Changing a nanobody against a bacterial HicB-like antitoxin

The target is a bacterial protein containing a HicB-like antitoxin domain.

Target sequence: MGKTRAYKVIFEPAEEGGYTVYVPSLPGCISEGDTYEEALANVKEAIKGWIEVSEQFGDEIPQSDVIVDVVEISLSDEQTA

Starting nanobody, numbered sequentially along the chain: QVQLVESGGGLVQPGGRLRLSCAASGFTGGIITMQWYRQSPGTERELVAAIAIKRGPQDYGDSVKGRFTISRDNAKTTVYLEMNSLKPEDTATYYCSAFHRGTYYWGRGTQVTVSS

This is the structural model for those sequences.
Amino acid sequence: MGKTRAYKVIFEPAEEGGYTVYVPSLPGCISEGDTYEEALANVKEAIKGWIEVSEQFGDEIPQSDVIVDVVEISLSDEQTA
Amino acid sequence: QVQLVESGGGLVQPGGRLRLSCAASGFTGGIITMQWYRQSPGTERELVAAIAIKRGPQDYGDSVKGRFTISRDNAKTTVYLEMNSLKPEDTATYYCSAFHRGTYYWGRGTQVTVSS
């Protein structure tokens, strides 16, 4: 049975439309697409290609260790001196 | 036939600057991203910079952040690496790479030597 690997990816909507995507744990692994679905498909292929190149050169493949969280803040205090 | 041709390498003193170019030709359809990697003898290949060709977002290796800049000329399918504040540790063969249709393609490299 094949091995599934998971990588966290970050989508950024582009001003001209579409998305750019980067993979924090894989330096230089970036992609883009005209739609969310296209950008997702492209980044999956980019991750596969990145891993294949790293294996070809005997490099260590990084693990996905990024933590994503949501922090809530209050801005009402900016009026106090 | 697909081809990536690097140029602009050379010998420079510490603190100097160089500009590398990589011209892509023969690719049918779009190149998604292009990258610069570098390698010294006995070391692993290291990412220097990457750029998404259509939209322009960039990524950099930690060792060059703030000193090197990648840019593109989409009319010619050419990317550039502006290298400033060069250090002896930047000495390496610099390789251009392109990601196209699920495959990474590589140029033959250009030598950069930073020595006093």
């Amino acid at each position: 049975m094949g091995k599934t690997r998971a990588y966290k990816v970050i989508f950024e909507p582009a001003e001209e439309g579409g998305y750019t995507v980067y993979v924090p744990s894989l330096p230089g692994c970036i992609s883009e697409g005209d739609t969310y679905e296209e950008a997702l498909a492209n980044v999956k292929e980019a991750i596969k290609g990145w891993i294949e190149v790293s294996e070809q050169f005997g490099d260590e493949i990084p693990q996905s260790d990024v933590i994503v969280d949501v922090v809530e803040i209050s801005l009402s205090d900016e009026q106090t001196a | 036939q697909v081809q990536l041709v690097e140029s602009g390498g050379g010998l420079v003193q510490p603190g100097g600057r160089l500009r590398l170019s990589c011209a892509a030709s023969g690719f049918t359809g779009g190149i998604i991203t292009m990258q610069w990697y570098r390698q010294s003898p006995g070391t692993e290949r290291e990412l220097v910079a990457a750029i998404a060709i259509k939209r322009g977002p960039q990524d950099y290796g930690d060792s060059v952040k703030g000193r090197f800049t990648i840019s593109r000329d989409n009319a010619k399918t050419t990317v550039y690496l502006e290298m400033n504040s060069l250090k002896p540790e930047d000495t390496a063969t610099y390789y251009c790479s392109a990601f196209h249709r699920g495959t990474y393609y590589w140029g033959r490299g250009t030598q950069v030597t930073v020595s006093s």

Nothing here is measured, and all structures and outcomes are computed predictions.

The first design makes the change A52S in CDR2, where the alanine rests against the target's E32. It is predicted to be neutral. The serine hydrogen-bonds to E32, but the binder's I53 and K54 lose their backbone bonds to that residue, so gains and losses may cancel.

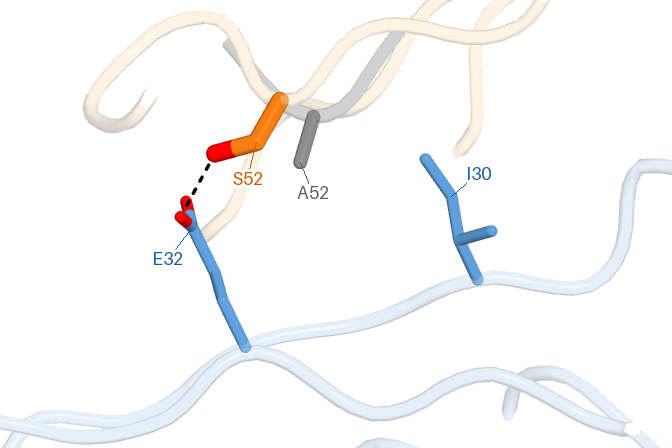
A52S beside the target's I30 and E32, with the old side chain gray, the new one orange and target residues blue. Dashes in these pictures mark polar contacts in a single prediction; the text goes by what most predictions agree on, which may be fewer bonds.

T33K+F99I replaces a CDR1 threonine touching the target's I30 and a CDR3 phenylalanine lying on its helix at E45 and A46. Computed binding goes down. The model cannot place this binder reliably, and neither change can be blamed alone.

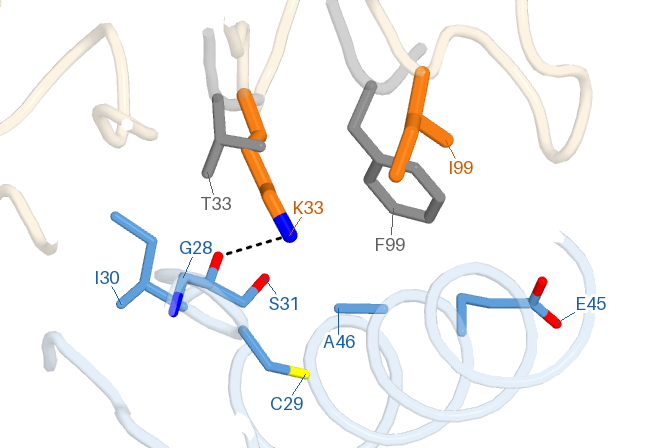
T33K+F99I near the target's I30, E45 and A46.

F99S removes that same ring from the target's E45 and A46. The design comes out level with the parent in the prediction. The serine makes no lasting contact, while the binder's Y37 reaches the target's V53, suggesting that the ring is dispensable.

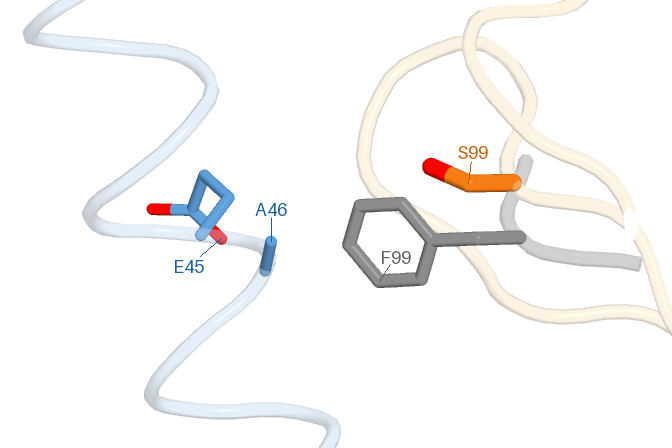
F99S beside the target's E45 and A46.

A52F+F99Y alters the alanine on the target's E32 and the phenylalanine on its E45 and A46. The pair is predicted to bind far worse. No dependable complex emerges; a ring at position 52 may crowd the target's strand, although the tyrosine could also contribute.

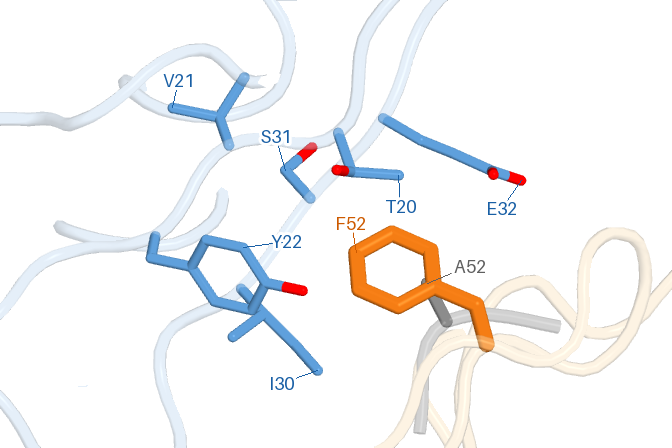
A52F near the target's T20, I30 and E32.

A52V gives the residue touching the target's E32 a small branch. Computed binding is essentially unchanged. Valine keeps that contact, and as with serine, the binder's I53 and K54 lose their backbone bonds while its Y37 gains a bond to the target's P27. Modest growth seems tolerated here.

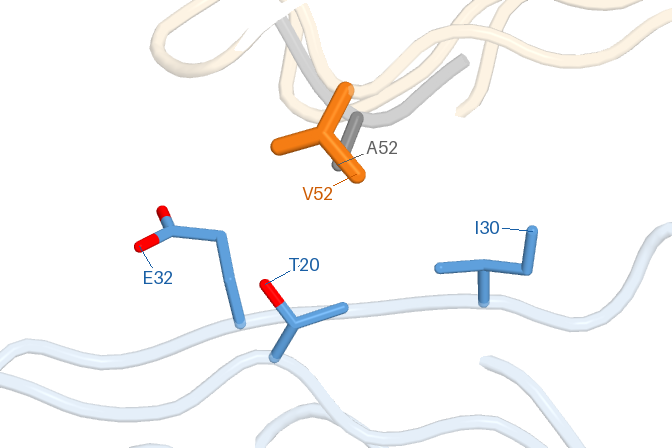
A52V with the target's T20, I30 and E32.

In R55N+F99K, the arginine being replaced forms salt bridges with the target's E16, E32 and D34, and the phenylalanine meets its E45 and A46. This design comes out behind in the prediction. Its placement is uncertain, but removing a positive charge from an acidic patch is a plausible cost, inseparable here from the effect of F99K.

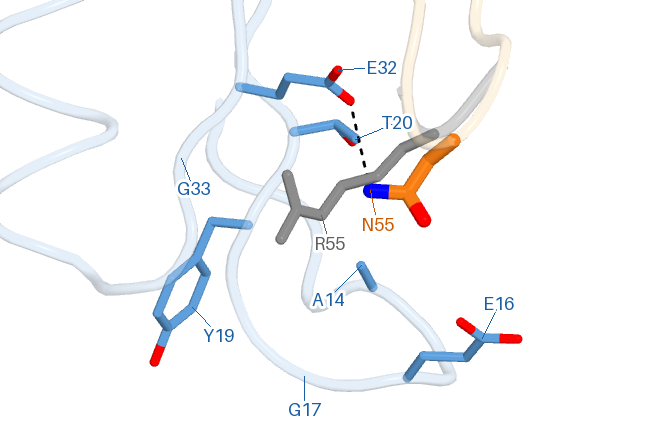
R55N near the target's E16, T20 and E32.

A50M lengthens a CDR2 alanine that sits against the target's G28. The change is predicted to be deleterious. There is no trustworthy structure to inspect, though a methyl group so near the target's backbone may leave little room for methionine.

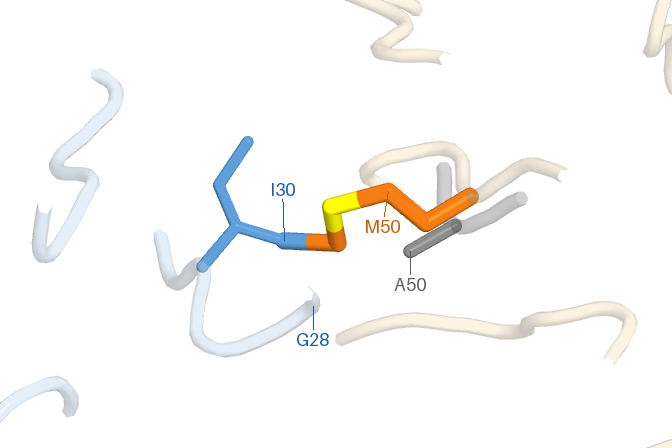
A50M beside the target's G28 and I30.

H100S changes a CDR3 histidine that has no consistent partner on the target. Predicted binding stays about the same. Serine finds no partner either, which probably explains the indifference despite added contacts elsewhere.

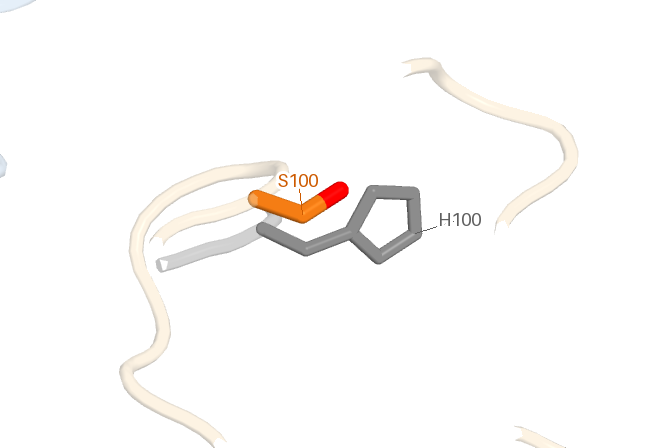
H100S, with no target residue close enough to be drawn.

I51V shortens a CDR2 residue that only grazes the target's I30. It is predicted to be neutral. Valine is just as marginal, so the missing carbon probably contributes little.

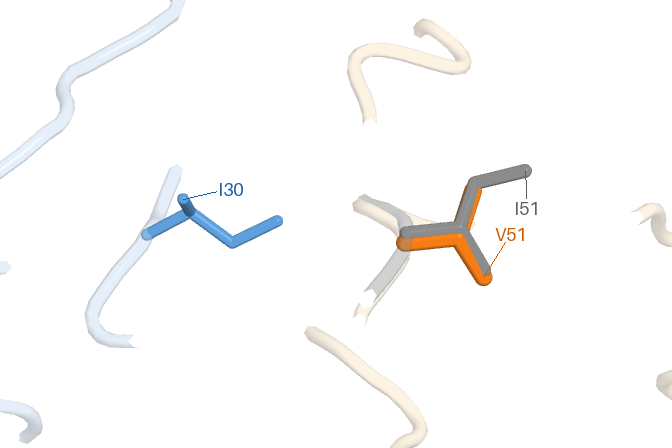
I51V beside the target's I30.

A52Y+P57I replaces CDR2 residues that touch the target's E32 and T20, respectively. Computed binding drops sharply. No reliable arrangement is found. A ring at position 52 is again a suspect, but losing proline could also reshape the loop.

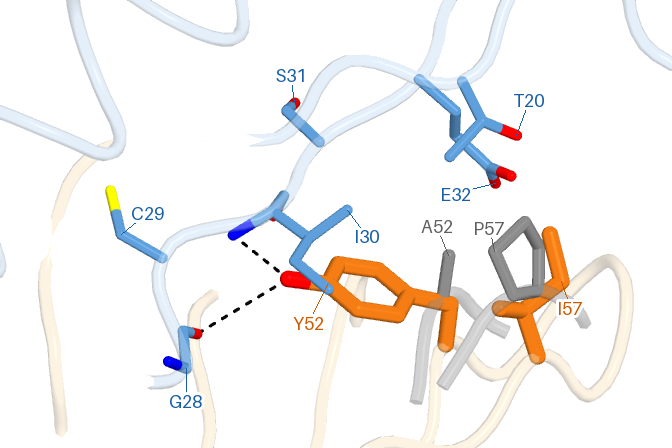
A52Y+P57I near the target's T20, I30 and E32.

A50W puts tryptophan in place of the alanine against the target's G28. The design is predicted to bind worse. Its geometry is unresolved, but together with A50M it suggests that position 50 has little room for bulk.

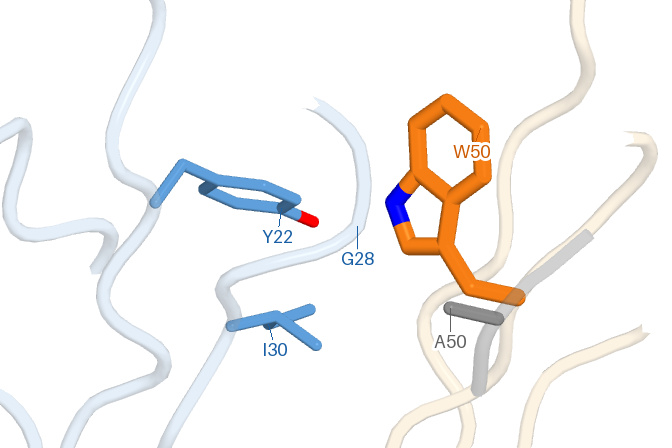
A50W with the target's Y22, G28 and I30.

T33P+F99Y changes the threonine on the target's I30 and the phenylalanine on its E45 and A46. It falls far behind in the prediction, with no well-defined complex. Proline may distort the binder's backbone, yet F99Y also appears in an earlier large loss, so the cause stays open.

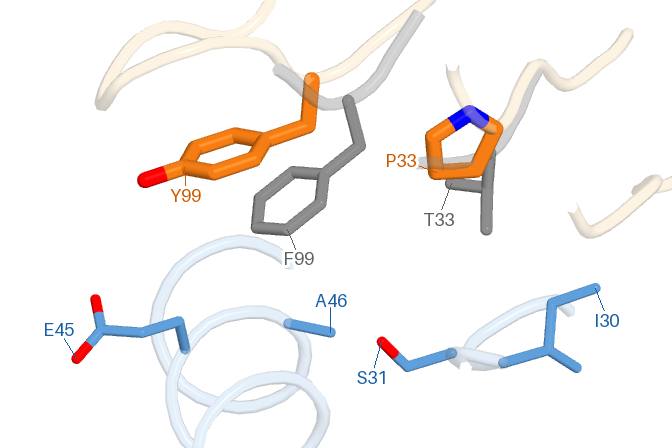
T33P+F99Y laid onto the parent's pose, near the target's I30, E45 and A46.

F99E puts an acid where the ring meets the target's E45 and A46. Computed binding goes up, and this design replaces the starting nanobody as the parent. The glutamate touches only A46, and the binder's Y104 gains contact with the target's W50. CDR3 may settle better on the helix, but that contact also appears with the neutral A52V, so the contacts do not fully explain the gain.

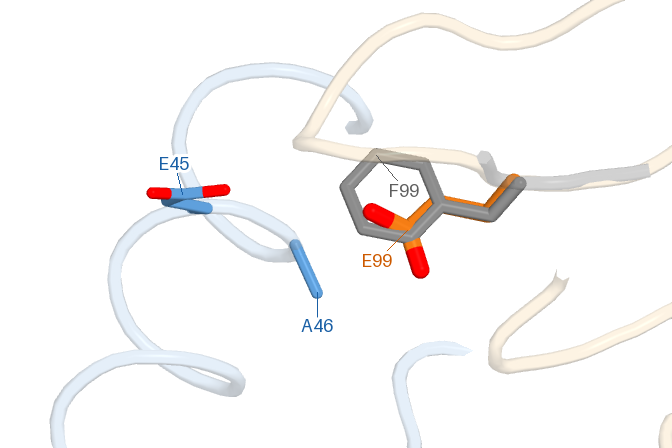
F99E beside the target's E45 and A46.

D59Q replaces a CDR2 aspartate that hydrogen-bonds to the backbone of the target's G28. The change is predicted to be beneficial and is carried forward. Glutamine keeps the bond, and the binder's Y37 gains one to the backbone of the target's P27, while its I31 gains contact and its I32 and A50 lose some. A neutral amide may be easier to bury against this acidic target than a carboxylate.

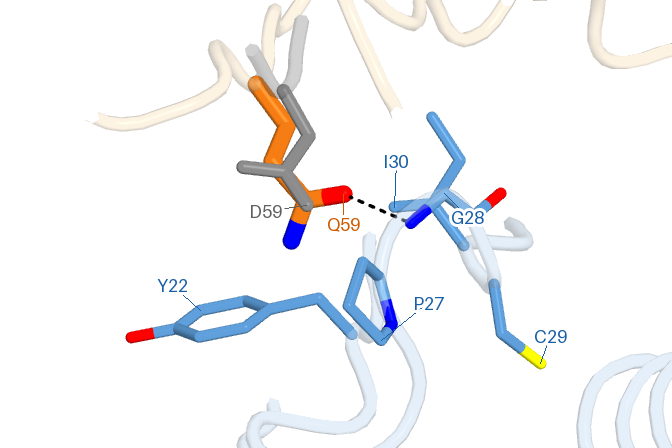
D59Q near the target's P27, G28 and I30.

T33S+P57M changes the threonine touching the target's I30 and the proline touching its T20. The design comes out ahead in the prediction and becomes the parent. Serine retains the I30 contact, methionine spreads across the target's T20, Y22 and I30, and the binder's I32 recovers its contacts. Fuller coverage of this largely nonpolar strand surface is a likely reason, although neither change is tested alone.

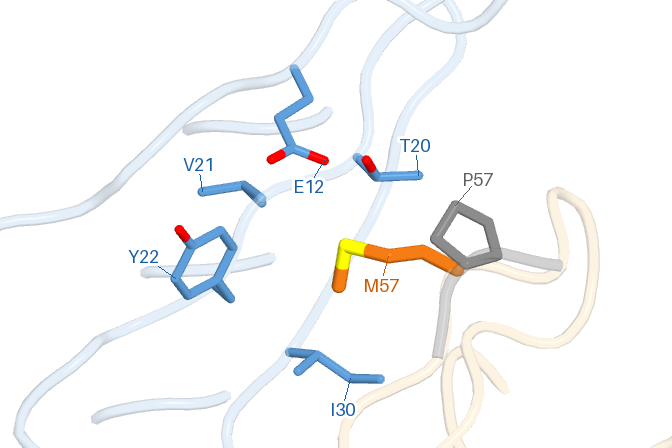
P57M with the target's T20, Y22 and I30.

R55T replaces the arginine that, in this parent, forms salt bridges with the target's E32 and D34 and bonds to its backbone at G17 and G33. Computed binding goes down. Threonine still touches the target's T20 and hydrogen-bonds to E32, but it probably lacks the reach and charge this patch favors.

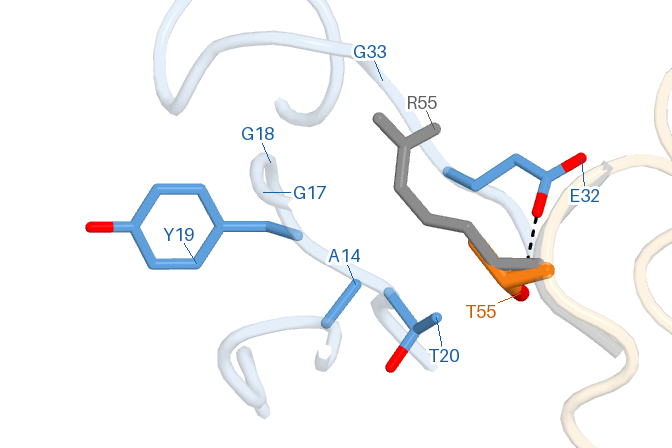
R55T near the target's G17, T20, E32 and G33.

G56R+Y104S alters a CDR2 glycine with no persistent contact and a CDR3 tyrosine that covers the target's G49, W50 and V53 and bonds to its A46 backbone. The pair is predicted to be strongly deleterious. The new arginine makes a backbone hydrogen bond with the target's E16, while the serine engages only G49. Uncovering the helix is a likely cost, though losing glycine's flexibility may matter too.

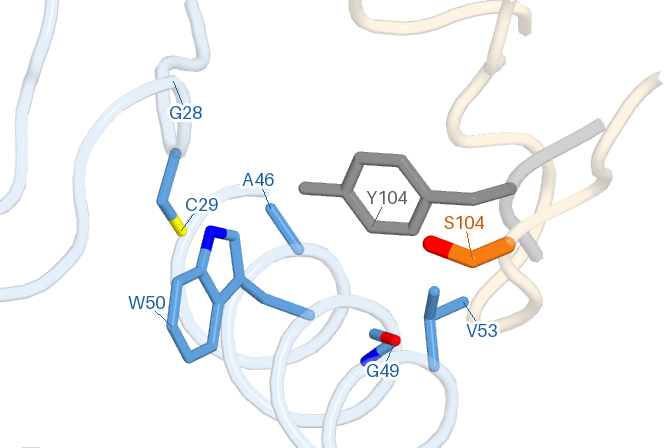
Y104S near the target's A46, G49, W50 and V53.

R55N, now made alone, replaces the arginine bridging the target's E32 and D34. It is predicted to bind worse than the parent. Asparagine touches the target's A14 and T20 and hydrogen-bonds to E32, but the salt bridges and the bonds to G17 and G33 disappear. As with threonine, a short neutral group seems an inadequate substitute.

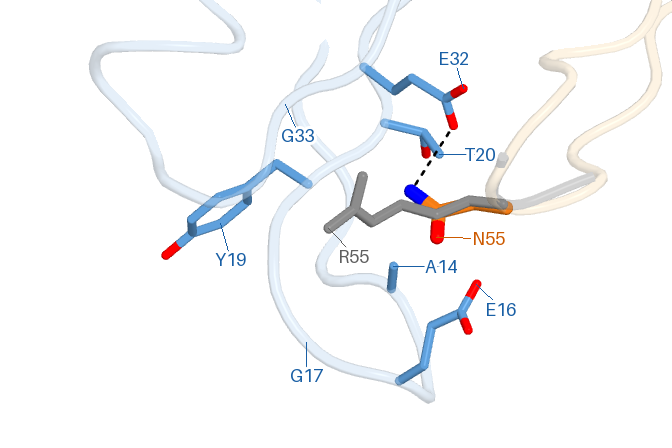
R55N with the target's A14, T20 and E32.

I51V is tried on the current parent, where the isoleucine still only brushes the target's I30. Computed binding holds steady, and the parent is kept. Valine makes the same glancing contact, consistent with a peripheral role.

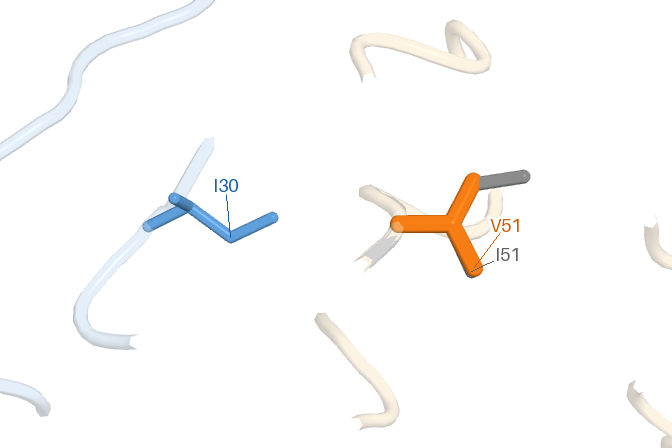
I51V near the target's I30.

The best design overall is T33S+P57M+D59Q+F99E, which is predicted to bind far better than the starting nanobody and has a confidently modelled interface.

Final sequence: QVQLVESGGGLVQPGGRLRLSCAASGFTGGIISMQWYRQSPGTERELVAAIAIKRGMQQYGDSVKGRFTISRDNAKTTVYLEMNSLKPEDTATYYCSAEHRGTYYWGRGTQVTVSS

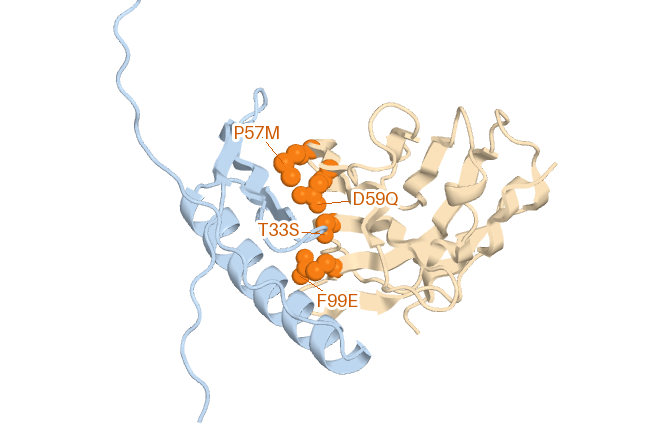
The final complex, with the target pale blue, the binder pale orange and the side chains changed from the start as orange spheres.

The predictions favor a binder that covers both the target's strands and its helix. At the acidic patch around the target's E32 and D34, they favor a long, positive arginine at binder position 55, flanked by K54. Over the target's T20, Y22 and I30, they favor a flexible nonpolar methionine at 57 together with serine at 33, and beside its G28, glutamine over aspartate at 59. The binder's aromatic Y104 and W106 cover the helix, though neither is changed alone, and glutamate is the best residue tried at 99, for unclear reasons.

The predictions argue against bulky residues at binder position 50 and short neutral ones at 55. Rings at 52, lysine or proline at 33, tyrosine at 99 and serine at 104 all occur in pairs that lose computed binding, so they call for caution without being individually proven costly. Small substitutions at 51, 52 and 100 make little predicted difference.